# Swapping interface residues on a nanobody against a putative pterin-4-alpha-carbinolamine dehydratase

The starting design is a 121-residue nanobody that uses all three CDRs and part of its framework to sit against a putative pterin-4-alpha-carbinolamine dehydratase from Gammaproteobacteria.

Target: MCNRMDQQEIEKQLQVLNSKINNKWLLSNDRIKKEFKFRDFNEALNFMVRVGRHAEDLDHHPDWCNVYDIVSIELTTHSAKGITELDLSLASRIEEESILARP

Starting design: QVQLVESGGGLVQAGGSLRLSCAASGYIDDFAWMGWFRQAPGKEREGVAAMTAIGGRNLYADSVKGRFTISRDKGKNTVYLQMDSLKPEDTATYYCAAEDARSREPYAVQWGQGTQVTVSS

Here is the predicted structure of the unmutated complex.
Amino acid sequence: MCNRMDQQEIEKQLQVLNSKINNKWLLSNDRIKKEFKFRDFNEALNFMVRVGRHAEDLDHHPDWCNVYDIVSIELTTHSAKGITELDLSLASRIEEESILARP
Amino acid sequence: QVQLVESGGGLVQAGGSLRLSCAASGYIDDFAWMGWFRQAPGKEREGVAAMTAIGGRNLYADSVKGRFTISRDKGKNTVYLQMDSLKPEDTATYYCAAEDARSREPYAVQWGQGTQVTVSS
């Protein structure tokens, strides 16, 4: 039941998130996107498991893939055909989980 | 650029406590996060605890939750790791680490030189 954010609101909230992180989330095609690199496959998989718990807690799940030590994540709210506050909430939790897994 | 200097390591008996300090040169508010990692001989470096700018939450590895507390003193540009109920498996070199929010390089983590913590049984 989250409403689609307009472009100005998306940019404002994304800027707040990005101002406090090294590698920025990118806005493209009604999605926010980021790629994460880990020491090895096991660390990438463990990261995905931890993020999965947050996704279940929020009832909101990423479009993502893993190739060896890289996890590529795209967030959007399919029912809203755009970005909602759930996407930004999950992005914040993803950032937190990535910190202790730095390679 | 930013220099991180750890102190407070040492030898302690199991069940004891230590407090690690990390003094930062430069603006602590420019970090995406600051935290602590550790590496025991023969093992990979692992994350222990961190403070982040984005969530305002302190993060802990499962192995230290309830025993370790991360905090900071904005006036002294210093981050602390209070380690209580220490166990022999906590023996490691502890590194302070930070990531500058302004860096464009992936995984551009600044590392301290490390301080040794040894917990005897």
């Amino acid at each position: 039941m989250c409403n689609r954010m307009d472009q100005q609101e998306i940019e404002k909230q994304l800027q707040v998130l990005n101002s406090k992180i090294n590698n920025k989330w990118l806005l493209s095609n009604d999605r926010i996107k980021k790629e994460f690199k880990f020491r090895d496959f096991n660390e990438a998989l463990n990261f995905m498991v931890r993020v999965g718990r947050h996704a279940e807690d929020l009832d909101h799940h990423p479009d993502w893939c893993n190739v060896y030590d890289i996890v590529s994540i795209e967030l959007t709210t399919h029912s809203a055909k755009g970005i909602t506050e759930l996407d930004l909430s999950l992005a914040s939790r993803i950032e937190e989980e990535s910190i202790l897994a730095r390679p | 650029q930013v220099q991180l200097v750890e102190s407070g390591g040492g030898l302690v008996q199991a069940g004891g406590s230590l407090r690690l300090s990390c003094a930062a040169s430069g603006y602590i508010d420019d970090f995406a996060w600051m935290g602590w990692f550790r590496q025991a001989p023969g093992k990979e470096r692992e994350g222990v605890a961190a403070m982040t700018a984005i969530g305002g939450r302190n993060l802990y590895a499962d192995s230290v939750k309830g025993r370790f507390t991360i905090s900071r003193d904005k006036g002294k540009n210093t981050v602390y790791l209070q380690m209580d109920s220490l166990k022999p498996e906590d023996t490691a070199t502890y590194y302070c680490a930070a990531e500058d929010a302004r860096s464009r390089e992936p995984y551009a983590v600044q590392w301290g030189q490390g301080t040794q913590v040894t917990v005897s049984s």

Numbering is sequential along each chain, not an antibody scheme. The binder's Trp33, Phe37, Thr52 and Leu59 gather around the target's helical Ile99 and Leu100, while CDR2 and CDR3 reach the target's Lys20, Ile21 and Asn22. Binder Glu44, Arg57 and Glu99 form salt bridges with target Arg39, Glu96 and Arg102, respectively.

All structures and binding effects here are computed, not measured. Each variant is compared with its parent, the best design so far.

## 1. A32G/L59F

Following A32G/L59F, the binder is predicted to bind less tightly. Its Phe59 covers target Glu96, Ile99 and Leu100 as leucine did, and position 32 stays marginal. Framework contacts with target Leu100 and Arg39 disappear, so the larger ring may be shifting the binder. The parent stays.

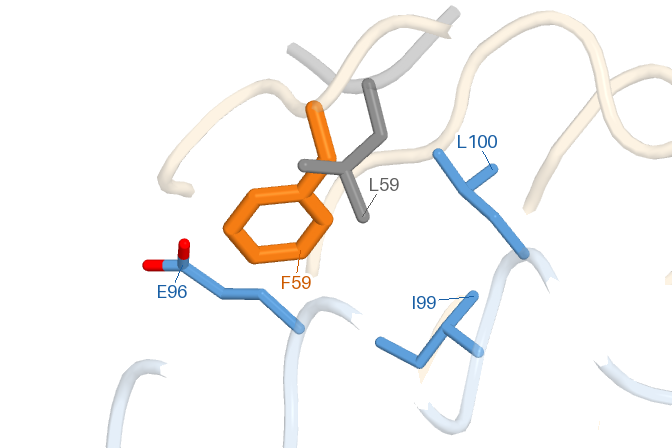
L59F beside target Glu96, Ile99 and Leu100, with the old side chain gray, the new one orange and target residues blue. Throughout, dashed lines are the polar contacts of just the one model drawn; the discussion ignores those that don't recur across predictions.

## 2. I54Y/E99G

With I54Y/E99G, predicted affinity is diminished, and the pair is dropped. The parent's Ile54 rests against target Ile21 and Glu95, and its Glu99 pairs with target Arg102. Glycine cannot make that salt bridge, but the variant cannot be placed reliably, so no contacts confirm the cause.

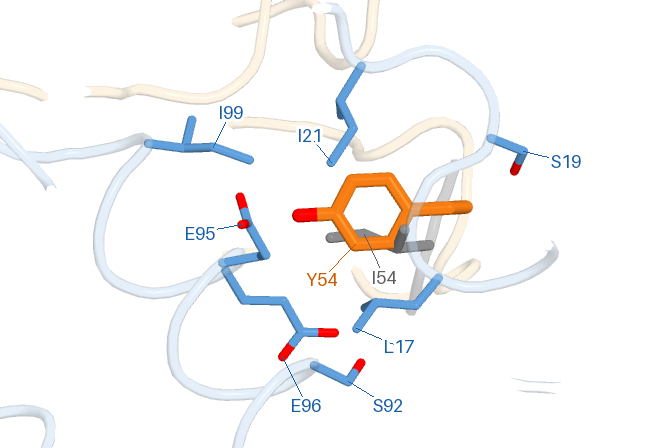
I54Y among target residues including Ile21, Ser92, Glu95 and Glu96.

## 3. T52Y/G55K

The computed affinity of T52Y/G55K comes out about even with the parent, which is kept. In CDR2, Tyr52 holds on to target Ile99 and adds Lys20, while Lys55 only grazes the target. Binder Ala53 and Ile54 lose their hold on target Lys20 and Ile21, so gains and losses may cancel.

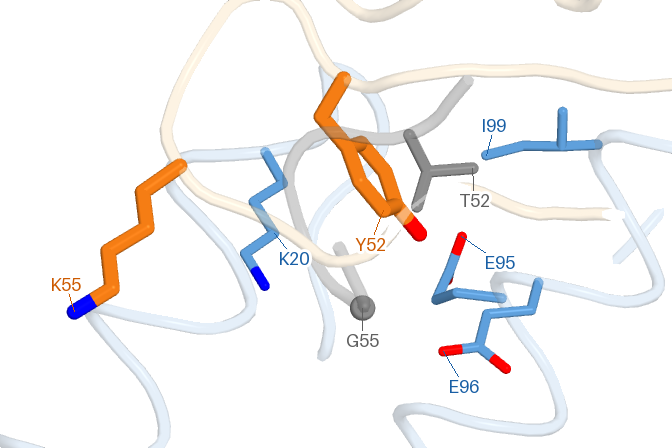
T52Y/G55K with target Lys20, Glu95, Glu96 and Ile99.

## 4. A32Y/A101K

Under A32Y/A101K, the modelled interface becomes stronger. Where alanine hardly reached the target, Tyr32 in CDR1 lies across Lys20, Ile21 and Asn22. New hydrogen bonds link binder Gly47, Ala53 and Glu99 to target Leu100, Lys20 and Asn22. Lys101 in CDR3 gives up alanine's contact with target Lys20, making the ring the likelier contributor, though neither swap is tested alone. Both carry forward.

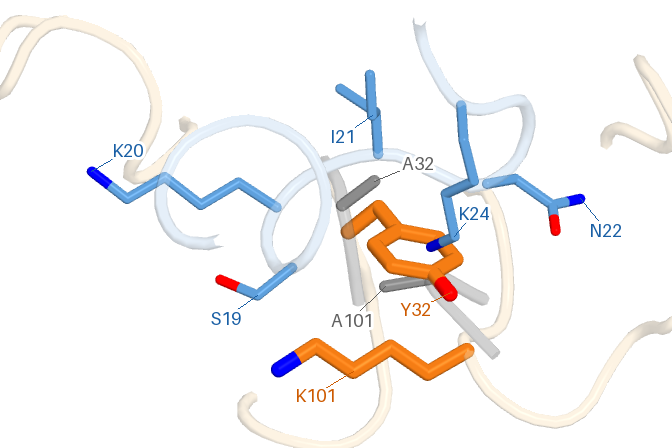
A32Y/A101K beside target Lys20, Ile21, Asn22 and their neighbors.

## 5. W33F/T52F

After W33F/T52F, the binder is expected to bind far less tightly, and no dependable pose emerges. The parent, which stays, sets Trp33 against target Ile99 and Arg102, and Thr52 against Ile99. A ring at binder position 52 was tolerated in variant 3, so suspicion leans toward shrinking the tryptophan.

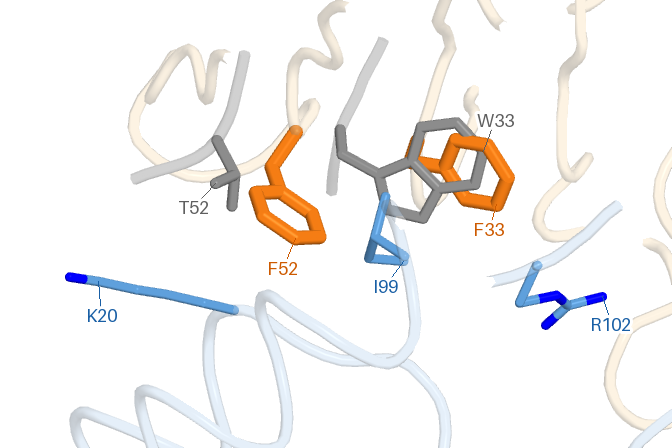
W33F/T52F with target Lys20, Ile99 and Arg102.

## 6. Y32A/A50R

Y32A/A50R leaves predicted affinity greatly diminished and is discarded. It removes the binder's ring from target Lys20 through Asn22, and puts a long, charged side chain where CDR2's Ala50 just brushes target Ile99 and Leu100. Either could hurt, and the pose is too uncertain to say which.

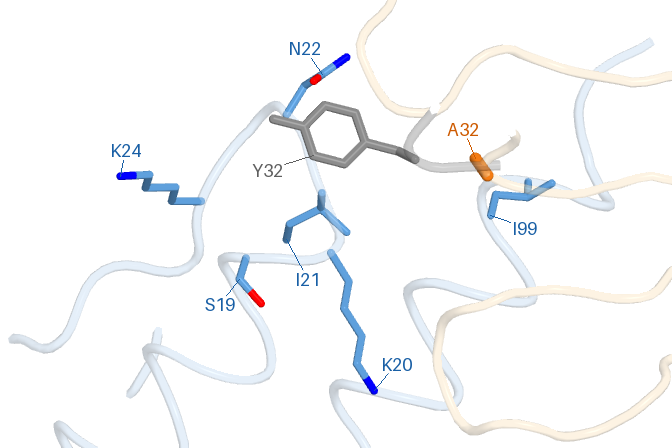
Y32A with target residues including Lys20, Ile21 and Asn22.

## 7. A53S/L59A

Set against the parent, A53S/L59A comes out roughly level in predicted affinity and is not adopted. Binder Ser53 keeps the backbone hydrogen bond to target Lys20. Ala59 retains target Leu100 but loses Glu96 and Ile99. Binder Ala50 now meets Ile99, which may compensate for the smaller side chain.

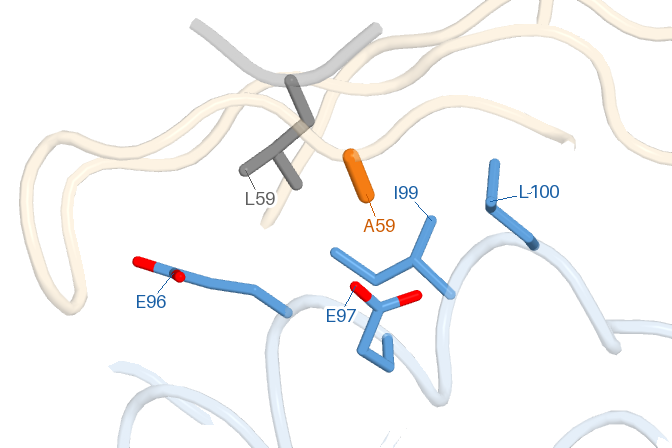
L59A beside target Glu96, Glu97, Ile99 and Leu100.

## 8. T52V/G55P

Under T52V/G55P, the interface is predicted to weaken, so the parent stands. Binder Val52 only skims target Ile99, which threonine sat against. The parent's Gly55 makes a backbone hydrogen bond to target Glu96, and Pro55 loses it, plausibly because proline has no amide hydrogen. Neighboring CDR2 contacts with target Lys20, Ile21 and Ser92 also go.

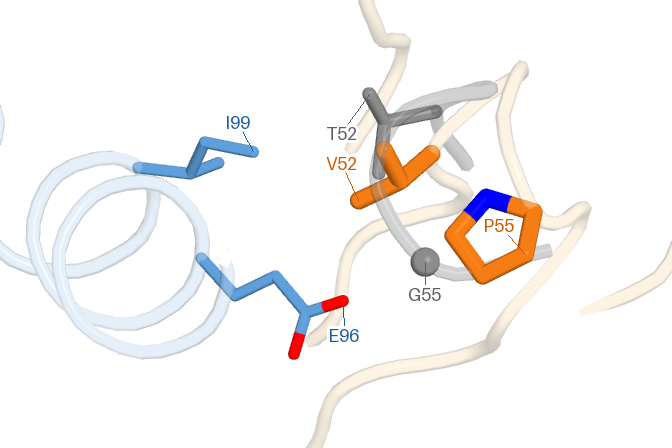
T52V/G55P with target Glu96 and Ile99.

## 9. G55S/S103K

Following G55S/S103K, the binder is expected to bind more tightly. Its Ser55 keeps the backbone hydrogen bond to target Glu96 and adds one from its hydroxyl, a good partner for a carboxylate. In CDR3, Ser103 brushed target Asn22, whereas Lys103 finds no lasting partner. The added bond is the likelier explanation, and both swaps join the parent.

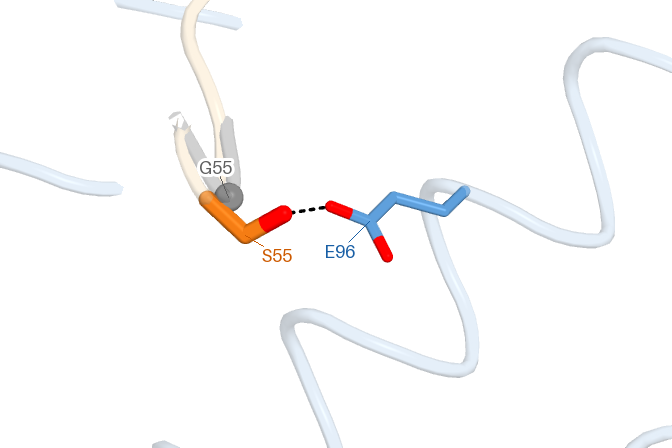
G55S next to target Glu96.

## 10. Y32Q/E99L

With Y32Q/E99L, computed affinity falls sharply, and neither swap is kept. Binder Gln32 still meets target Lys20 and Ile21, and hydrogen bonds to the backbone of Asn22. Leu99, however, loses glutamate's hydrogen bond to target Asn22 and its salt bridge with Arg102. Binder Trp33 and Phe37 also lose that arginine, suggesting the bridge helps hold it against their rings.

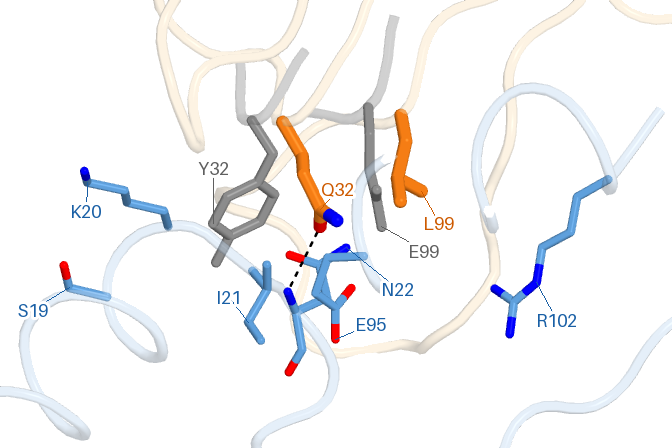
Y32Q/E99L with target residues including Lys20, Ile21, Asn22 and Arg102.

## 11. A50K/I54L

The predicted affinity of A50K/I54L comes out far behind the parent, which remains. The parent's Ile54 fits among target Ile21, Ser92, Glu95 and Glu96, where leucine's different branching may not suit. Lys50, like Arg50 earlier, would bring bulk and charge near target Ile99 and Leu100. Without a trustworthy pose, both ideas are guesses.

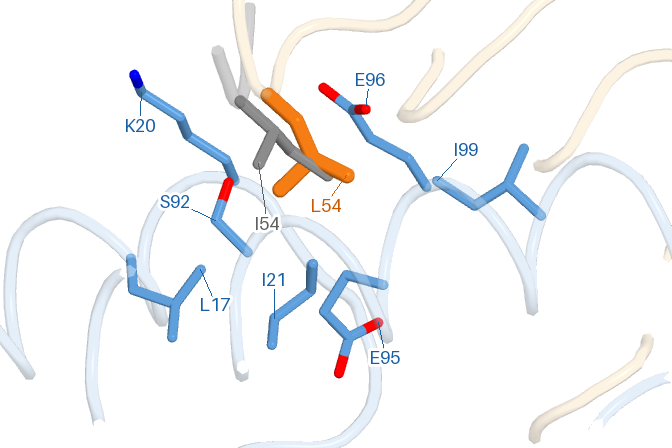
I54L among target residues including Ile21, Ser92, Glu95 and Glu96.

## 12. Y32R/S55G

Under Y32R/S55G, the modelled interface becomes much weaker, and the pair is dropped. Binder Arg32 reaches target Lys20 and Ile21 but not Asn22, and Gly55 forfeits the hydroxyl's bond to target Glu96. Binder Ala53 also loses its backbone bond to Lys20. This appears to undo parts of both earlier gains.

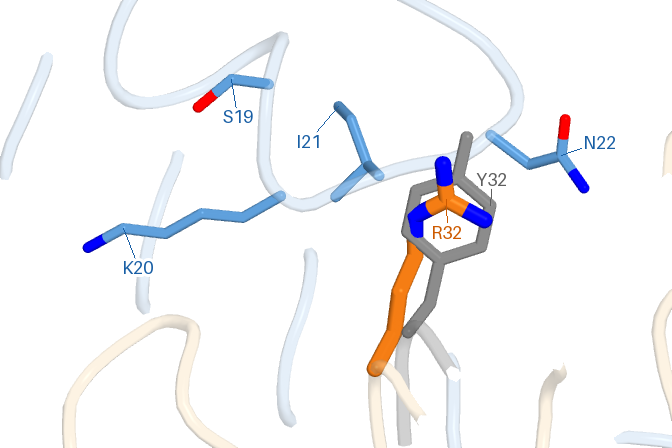
Y32R beside target Ser19, Lys20, Ile21 and Asn22.

## 13. S55D/L59D

After S55D/L59D, the binder is predicted to bind far less tightly. Its Asp55 trades hydrogen bonds with target Glu96 for a negative charge beside it. Asp59 keeps target Leu100, loses Glu96 and Ile99, and sits near Glu97. Repulsion from this acidic stretch is the natural reading, and the parent is unchanged.

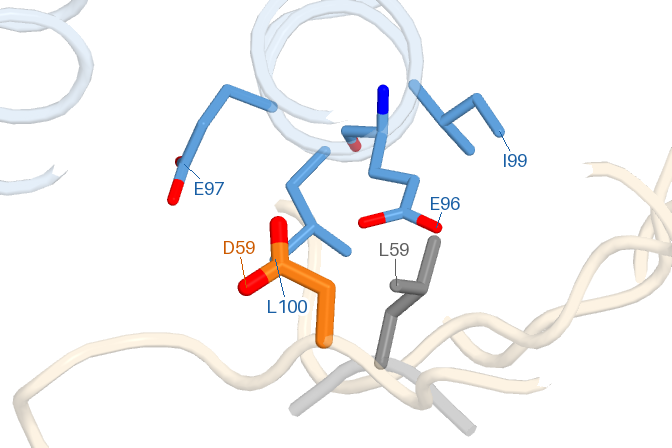
L59D with target Glu96, Glu97, Ile99 and Leu100.

## 14. I54P/R57K

For I54P/R57K, expected affinity is diminished, so neither swap carries forward. Binder Lys57 preserves arginine's salt bridge with target Glu96, but Pro54 loses all of isoleucine's contacts. Binder Thr52, Ala53 and Ser55 shed interactions too, which suggests proline distorts CDR2.

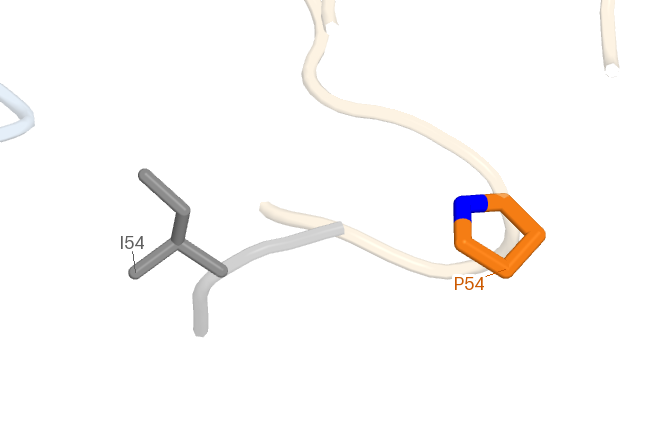
I54P with the old binder laid onto the new pose and no target residue close enough to draw.

## 15. Y32S/L59K

Y32S/L59K comes out far behind the parent in computed affinity and is set aside. Binder Ser32 keeps only target Ile21 from the stretch that tyrosine covered. Lys59 gains a salt bridge with target Glu97 but leaves Ile99, and binder Asp62 loses its bridge to target Arg53. The new charge pair apparently cannot offset those losses.

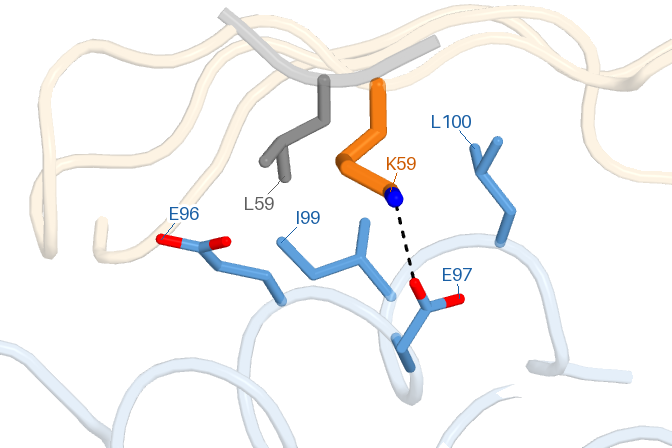
L59K beside target Glu96, Glu97, Ile99 and Leu100.

## 16. S55R/E105D

Under S55R/E105D, the interface is predicted to become stronger. Binder Arg55 replaces serine's hydrogen bonds to target Glu96 with a salt bridge, and lies along Ser92 and Arg93 despite the latter's like charge. In CDR3, Asp105 hydrogen bonds to target Asn23, where glutamate had no stable partner. Either swap could supply the gain, and both are kept.

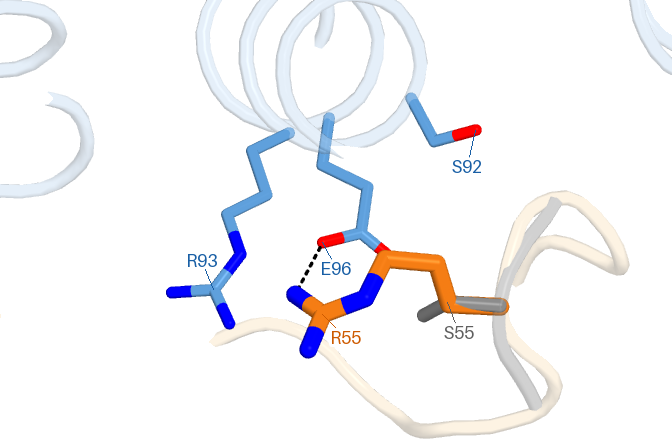
S55R with target Ser92, Arg93 and Glu96.

## The resulting design and what this target wants

Variant 16 is the overall best. It carries A32Y/G55R/A101K/S103K/E105D and is predicted to bind far better than the start.

Final design: QVQLVESGGGLVQAGGSLRLSCAASGYIDDFYWMGWFRQAPGKEREGVAAMTAIRGRNLYADSVKGRFTISRDKGKNTVYLQMDSLKPEDTATYYCAAEDKRKRDPYAVQWGQGTQVTVSS

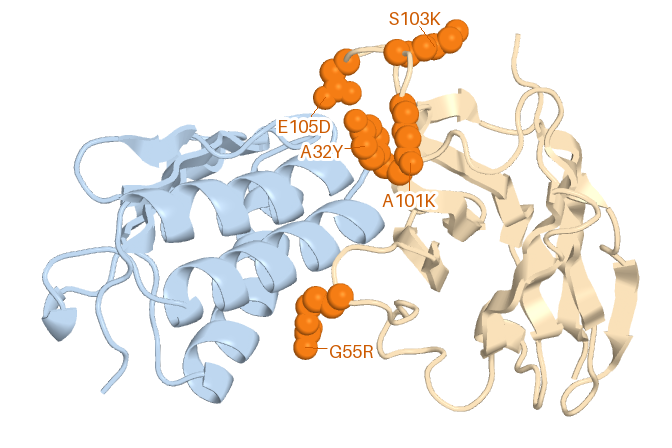
The whole final complex, with the target pale blue, the binder pale orange and side chains that differ from the start as orange spheres.

Every variant pairs two swaps, so preferences at single positions are inferences. The predictions favor a broad aromatic side chain, tyrosine here, at binder position 32 to cover target Lys20 through Asn22. They also favor keeping Trp33 against target Ile99 and Arg102, an acidic Glu99 paired with Arg102, and the branched Ile54 between target Ile21 and the helix bearing Glu95.

Binder position 55 does best with a side chain that engages target Glu96, as serine and arginine do. Positive charge alone may not suffice, since lysine there makes no such bridge. Binder Asp105 offers a hydrogen bond to target Asn23, while the side chains of Lys101 and Lys103 have no clear role.

The predictions disfavor long, positive side chains at binder position 50, proline at 54 or 55, and acids facing target Glu96 and Glu97. At binder position 59, leucine or alanine appears acceptable, whereas variants with a ring or a charge there are predicted to bind less well.